# Fitting an antibody Fv to the loops of a pentapeptide repeat protein

The site on this pentapeptide repeat-containing protein from Actinomycetes poses a mixed chemical problem. Its loops set acidic and basic side chains close together, among backbone groups and a few hydrophobic residues. A binder must compensate the polar groups it strips of water while fitting an uneven surface.

Target: MIDLPGATRKSFAGLDLRHATLDRRFFKLCDFRGADLRGASLRGVSFGGCDLREADLRDTDLSYATFGPVRTHDPSFGRTDVTGALWQGAVLRGVTAEDVVGWPHEAAM

Starting Fv: VH: QVQLQESGPGLVKPSETLSLTCAVSGYSISRRVAWGWIRQPPGKGLEWIGSILSGGSTDYNPSLKSRVTISVDTSKNQFSLKLSSVTAADTAVYYCAGISRGRNAFENWGQGTLVTVSS VL: QSVLTQPPSVSAAPGQKVTISCSGSSSNVDWDIVSWYQQLPGTAPKLLIYDSNKRPSGIPDRFSGSKSGTSATLGITGLQTGDEADYYCGTILFKGVTVFGGGTKLEIK

Computed backbone of the complex, before any changes:
Amino acid sequence: MIDLPGATRKSFAGLDLRHATLDRRFFKLCDFRGADLRGASLRGVSFGGCDLREADLRDTDLSYATFGPVRTHDPSFGRTDVTGALWQGAVLRGVTAEDVVGWPHEAAM
Amino acid sequence: QVQLQESGPGLVKPSETLSLTCAVSGYSISRRVAWGWIRQPPGKGLEWIGSILSGGSTDYNPSLKSRVTISVDTSKNQFSLKLSSVTAADTAVYYCAGISRGRNAFENWGQGTLVTVSS
Amino acid sequence: QSVLTQPPSVSAAPGQKVTISCSGSSSNVDWDIVSWYQQLPGTAPKLLIYDSNKRPSGIPDRFSGSKSGTSATLGITGLQTGDEADYYCGTILFKGVTVFGGGTKLEIK
């Protein structure tokens, strides 16, 4: 089982994080490009300004997770990006999504 | 084990499109986080051109962005570079390279191919 | 053109040690992840250091890296004539943009 502490400006790109427990962790400006998060527990997790492009979020529990911006010198840098992420089977109850690039239309809050 | 090999014309006329392909062997292209193109003019330093994730998302050097297209073909285990409207300033050795999972750096490099832009 | 500044050259005798600096601008972008590359004459670059201070398998521990603030340093001890090469620092900025330093030529006298 993988347990990641919260992080700022760290890369987890392409890592195998299947079934990880990241509940209530805070990630700011982190790189999750292509990360495999299938089946992970992400309850109450915060993704602030994170790059989640092509991350695999299938079968995750994202209940009450927050996806949103953080303040940066360049406003275009502070948006969380989920373009191309996979969502099948993700639990999205109570998810907050604010100013997120590529947010799937069918994952309305 | 992982081997990358650039291919394409070594001579391109000014104003035309430079087109290169990187063939990846010994490893599935979808198992790296990203694949990139880097060039080096003779006697000068390295310049990143752009990168592509296996699903098609791209990042480009802002100074080249208007002229660059990078694409991936996972069924052929290849990715490619097109650089339009070339001039003599685009003469360089072109490298393809891969970014390993968990390492935010180009770990695997091709041997490089010289492309000369000349009339 | 480069956000990362390196000295154009350094020199040292065989068996000695050398450091190569890589300095960035404080005005933009994430400096937490720095990589170092060796380019022997006539060859492709080779990764020496990733994540600012980690070595890939096969890189001897006489190569070391460190980072403090906007500055990173490559250290090479026990210099060998085969270490004569160009050395580049690099960083992948948030959103995947990659920047290389201008390169440092190491001469072994």

Every binding effect described here is computed from a modelled interface, and neither structures nor outcomes are measured. Numbering is sequential along each chain, with binder residues labelled heavy or light. Each round modifies the template, the best design so far, and is judged against it.

## Round 1: Light I92G

The light I92G variant, altered in CDR-L3, is predicted to be a better binder than the starting Fv and becomes the template. The isoleucine only grazes target R33, and glycine makes no steady contact. Elsewhere, light K54 approaches the like-charged target K10. These contacts do not explain the gain, though removing a branched side chain may let the loop settle differently.

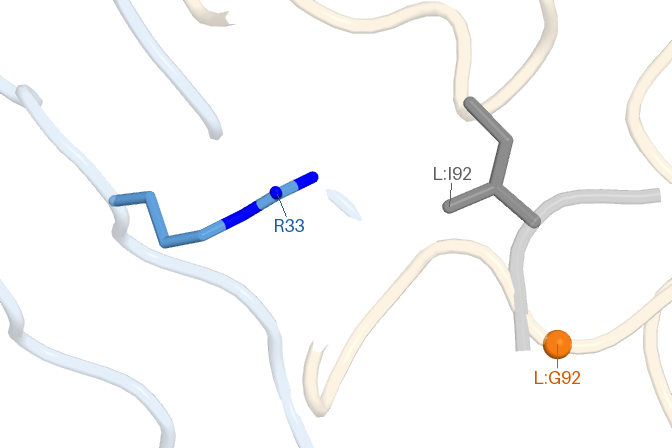
Light I92G near target R33, with the old side chain gray, the new one orange and the target blue. Here and below, any dashes link polar atoms that lie close in one sampled model; the text goes by what most predictions agree on, which may be fewer bonds.

## Round 2: Heavy G102H and light D30R

Heavy G102H in CDR-H3 with light D30R in CDR-L1 is a predicted loss for binding, so the template stands. Heavy G102 makes a backbone-to-backbone hydrogen bond with target A13, whereas histidine rests against target L15 instead. Light position 30 trades packing on target R9 for a hydrogen bond to the target L29 backbone. New hydrogen bonds also form elsewhere, but losing the backbone pairing may outweigh them.

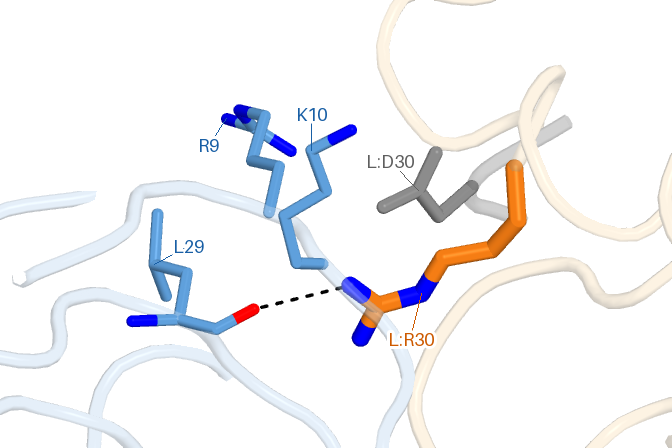
Light D30R with target R9, K10 and L29, the old binder overlaid on the new pose.

## Round 3: Heavy G56D and N104M

After heavy G56D in CDR-H2 and N104M in CDR-H3, the Fv is expected to hold the target far more loosely, and both are dropped. In the template, the heavy G56 backbone hydrogen-bonds to target E54, while heavy N104 brushes target S11, D31 and R33. The variant cannot be placed reliably, so repulsion between the new aspartate and target E54 is only an inference.

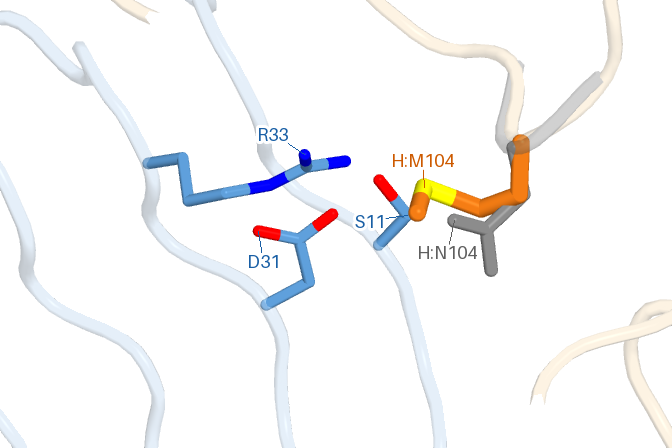
Heavy N104M overlaid on the earlier pose, with target S11, D31 and R33.

## Round 4: Heavy G56S and T58S

The prediction is that heavy G56S and T58S, both in CDR-H2, together weaken binding, and neither is kept. Heavy position 56 retains its backbone bond to target E54, and heavy position 58 still skims target R53. These unchanged contacts leave the loss unexplained, although the turn may prefer glycine's conformational freedom.

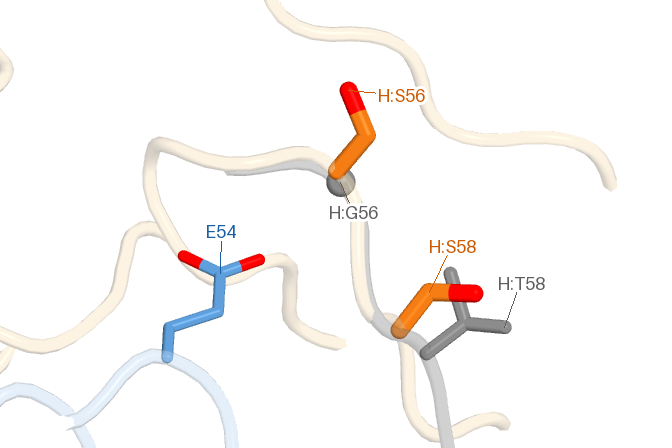
Heavy G56S and T58S with target E54.

## Round 5: Light D30E

The light D30E variant is modelled to be about as good a binder as the template, which is retained. This CDR-L1 aspartate packs against target R9, while the longer glutamate keeps the charge but hardly meets it. That packing appears to contribute little.

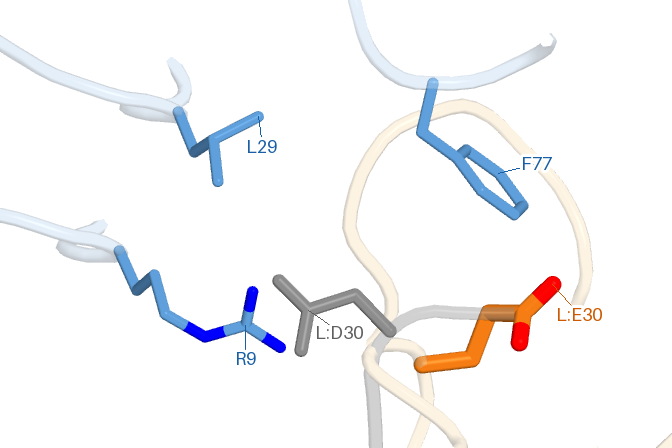
Light D30E with target R9, L29 and F77.

## Round 6: Heavy D59Y and light K95T

Heavy D59Y in CDR-H2 with light K95T in CDR-L3 is a large computed loss for binding and is discarded. In the template, heavy D59 forms a salt bridge with target R53, and light K95 lies against target F77 while hydrogen-bonding to the target R79 backbone. The variant has no dependable pose. Tyrosine lacks the charge for that bridge and threonine lacks lysine's reach, so either could be responsible.

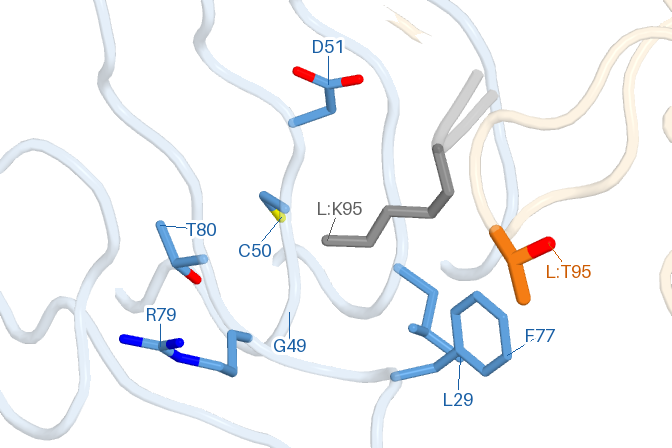
Light K95T with target L29, G49, C50, D51, F77, R79 and T80.

## Round 7: Heavy S57R and light N28S

With heavy S57R in CDR-H2 and light N28S in CDR-L1, the predicted hold is far looser, and the template stays. Heavy S57 hydrogen-bonds to target E54 through both backbone and hydroxyl, whereas light N28 only brushes target F77. The variant's placement is uncertain, but arginine may crowd the site or be repelled by target R53.

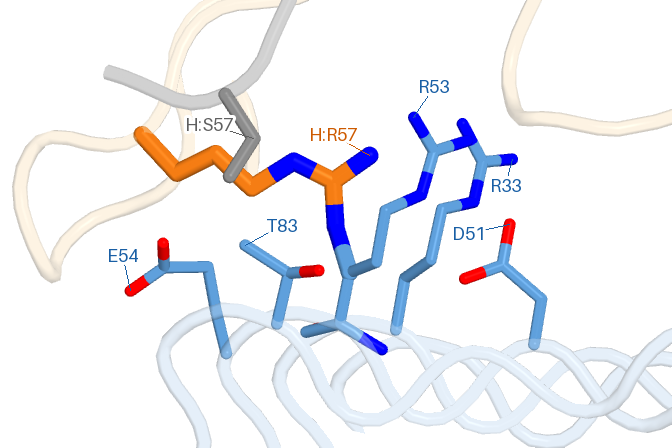
Heavy S57R with target R33, D51, R53, E54 and T83.

## Round 8: Heavy G55R and S57T

Heavy G55R and S57T in CDR-H2 are expected to strengthen binding, and both enter the template. Arginine preserves the glycine's backbone bond to target E54, adds hydrogen bonds to the backbones of target E54 and G84, and packs against target E54 and L86. Threonine keeps the serine's contacts. Arginine's reach and hydrogen-bond donors offer a plausible explanation, but its effect is not isolated.

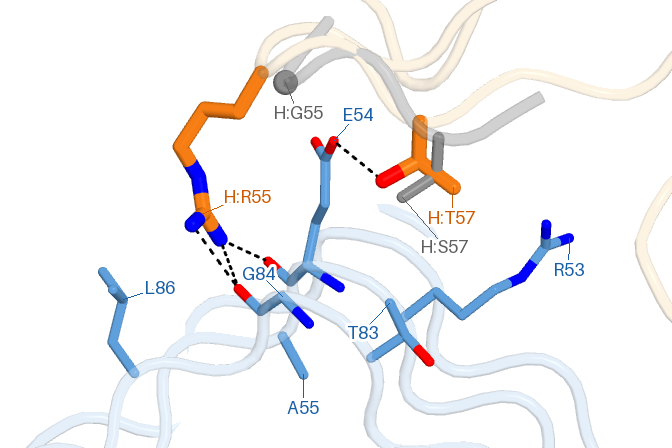
Heavy G55R and S57T with target R53, E54, A55, T83, G84 and L86.

## Round 9: Heavy T57D and light K95L

The variant carrying heavy T57D in CDR-H2 and light K95L in CDR-L3 is predicted to be a far worse binder and is set aside. Heavy T57 hydrogen-bonds to target E54, while light K95 now only grazes target D51, R53 and D81. No reliable pose emerges. Aspartate may repel target E54, and leucine removes a positive charge near two target acids.

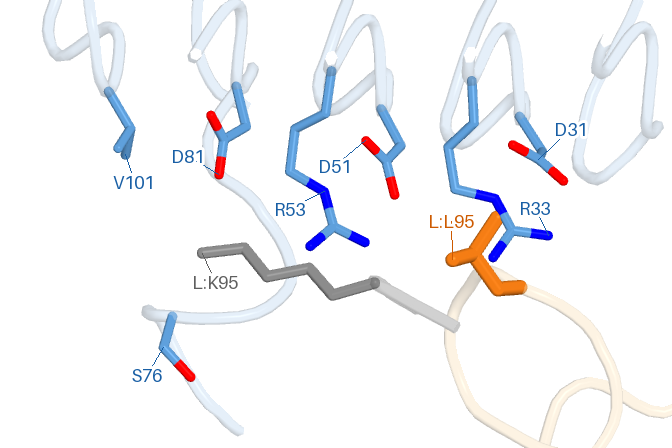
Light K95L overlaid on the earlier pose, with target residues including D51, R53 and D81.

## Round 10: Light V29S

Light V29S in CDR-L1 is computed to be roughly binding-neutral and is not carried forward. A backbone hydrogen bond to target R9 fades to a glancing contact. Meanwhile, light D30 gains a bond to the target H73 backbone and light L93 meets target F77, which may offset the loss.

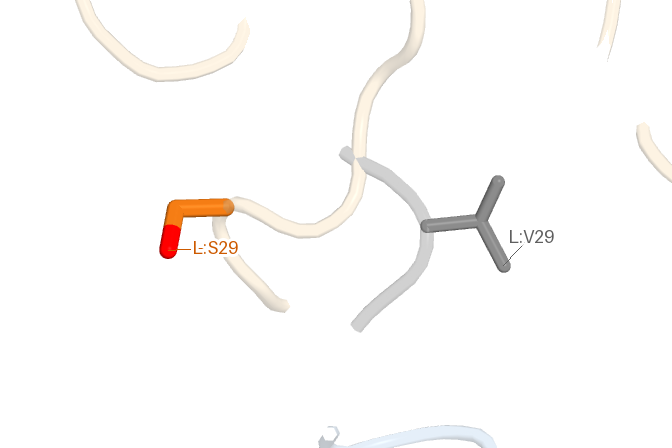
Light V29S with the old binder overlaid on the new pose and no target residue close enough to draw.

## Round 11: Heavy G56V and R101K

After heavy G56V in CDR-H2 and R101K in CDR-H3, the modelled hold is far looser, leaving the template unchanged. Valine keeps the backbone bond to target E54. Lysine still packs against target G14 but loses arginine's hydrogen bond to its backbone. The pose shifts, parting heavy L53 from target R33 and light D32 from target R9. Strain from a branched residue in the turn and loss of the guanidinium group could both contribute.

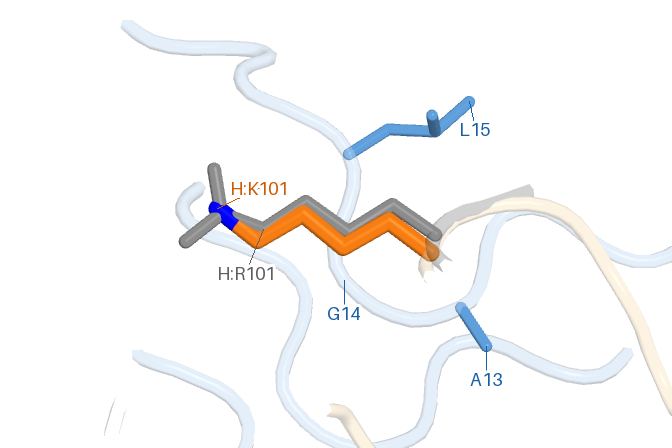
Heavy R101K with target A13, G14 and L15.

## Round 12: Heavy G102L and light F94H

The expectation is that heavy G102L in CDR-H3 with light F94H in CDR-L3 greatly weakens binding, so neither is adopted. Leucine, like histidine in round 2, exchanges the backbone bond with target A13 for packing on target L15. Light F94 scarcely reaches target D51 in this template, whereas light H94 lies against target L29 and F77. The lost backbone bond is again a suspect, as is a polar ring on a hydrophobic patch.

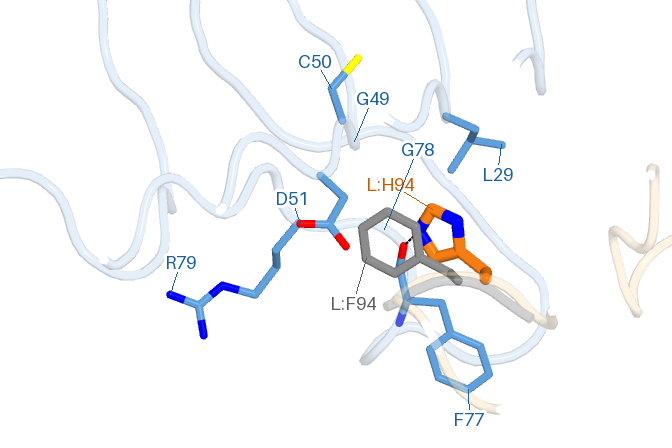
Light F94H with target residues including L29, D51 and F77.

## Round 13: Heavy T57V

The heavy T57V variant is predicted to bind about as well as the template, so threonine stays in CDR-H2. Valine loses the side-chain hydrogen bond to target E54 but keeps the backbone bond and packs against target R53 and E54. Light I33 also gains contact with target K10. Compact shape may therefore matter more here than the hydroxyl.

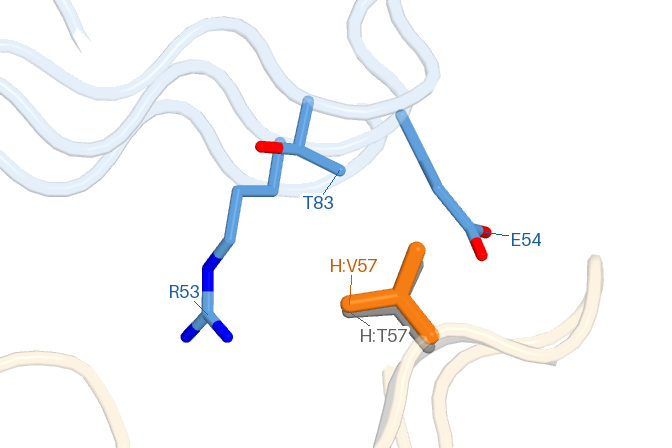
Heavy T57V with target R53, E54 and T83.

## Round 14: Light F94I and G96K

Light F94I with G96K, both in CDR-L3, is a predicted gain for binding, and the pair joins the template. Both old residues make only marginal contact around target D51. Isoleucine packs against target R9, L29 and F77, and lysine forms a salt bridge with target D81 despite lying against the like-charged target R53. Light K95 also gains a bridge to target D74, and light W31 meets target L29. Hydrophobic fit and charge pairing may both contribute.

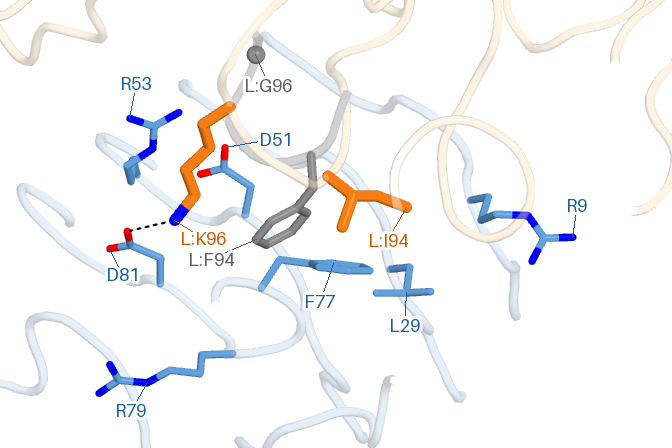
Light F94I and G96K with target R9, L29, D51, R53, F77, R79 and D81.

## Round 15: Heavy G102W and light I33D

After heavy G102W in CDR-H3 and light I33D in CDR-L1, the Fv is expected to hold the target more loosely, and the template stands. Tryptophan also gives up the backbone bond with target A13 for contact with target L15. Aspartate loses the isoleucine's packing on target R9 without forming a salt bridge. Heavy R101 loses its bond to target G14, and light I94 parts from target R9 and L29, suggesting a disturbance across both chains.

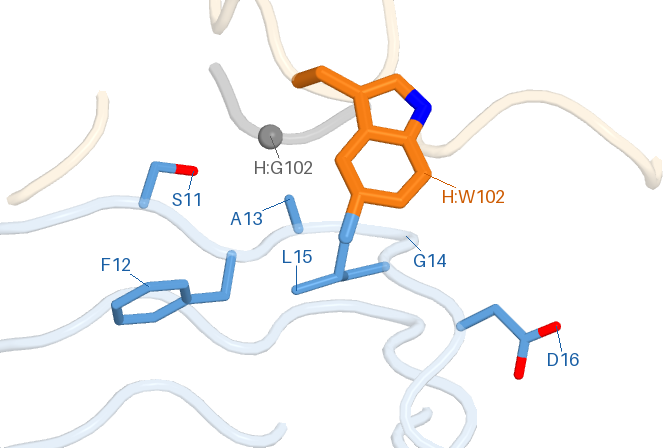
Heavy G102W with target S11, F12, A13, G14, L15 and D16.

## The resulting design and the target's preferences

The best design comes from round 14 and carries heavy G55R and S57T with light I92G, F94I and G96K. It is predicted to bind far better than the starting Fv, through a confidently modelled interface.

Final Fv: VH: QVQLQESGPGLVKPSETLSLTCAVSGYSISRRVAWGWIRQPPGKGLEWIGSILSRGTTDYNPSLKSRVTISVDTSKNQFSLKLSSVTAADTAVYYCAGISRGRNAFENWGQGTLVTVSS VL: QSVLTQPPSVSAAPGQKVTISCSGSSSNVDWDIVSWYQQLPGTAPKLLIYDSNKRPSGIPDRFSGSKSGTSATLGITGLQTGDEADYYCGTGLIKKVTVFGGGTKLEIK

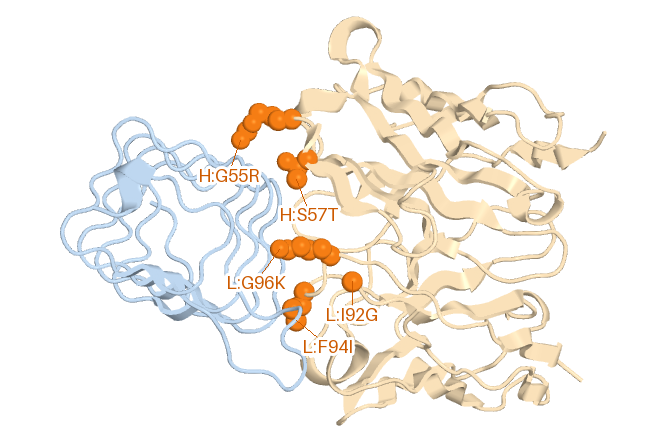
The final complex, with the target pale blue, the binder pale orange and side chains that differ from the start as orange spheres.

The predictions favor a CDR-H2 whose backbone, from heavy S54 to T57, hydrogen-bonds to target E54. The preferred loop has heavy R55 reaching the target backbone, glycine at heavy 56, a compact neutral residue at heavy 57 and an acid at heavy 59 facing target R53. In CDR-H3, they favor heavy R101 and G102 for bonding to the backbone of target G14 and A13. In CDR-L3, they favor glycine at light 92, an aliphatic residue at light 94 against target L29 and F77, and lysines at light 95 and 96 for target D74 and D81.

They disfavor replacing heavy G56 or G102, placing either charge at heavy 57, and removing the charges of heavy D59 or light K95. These cautions all rest on paired substitutions, so the cost at any single position remains an inference.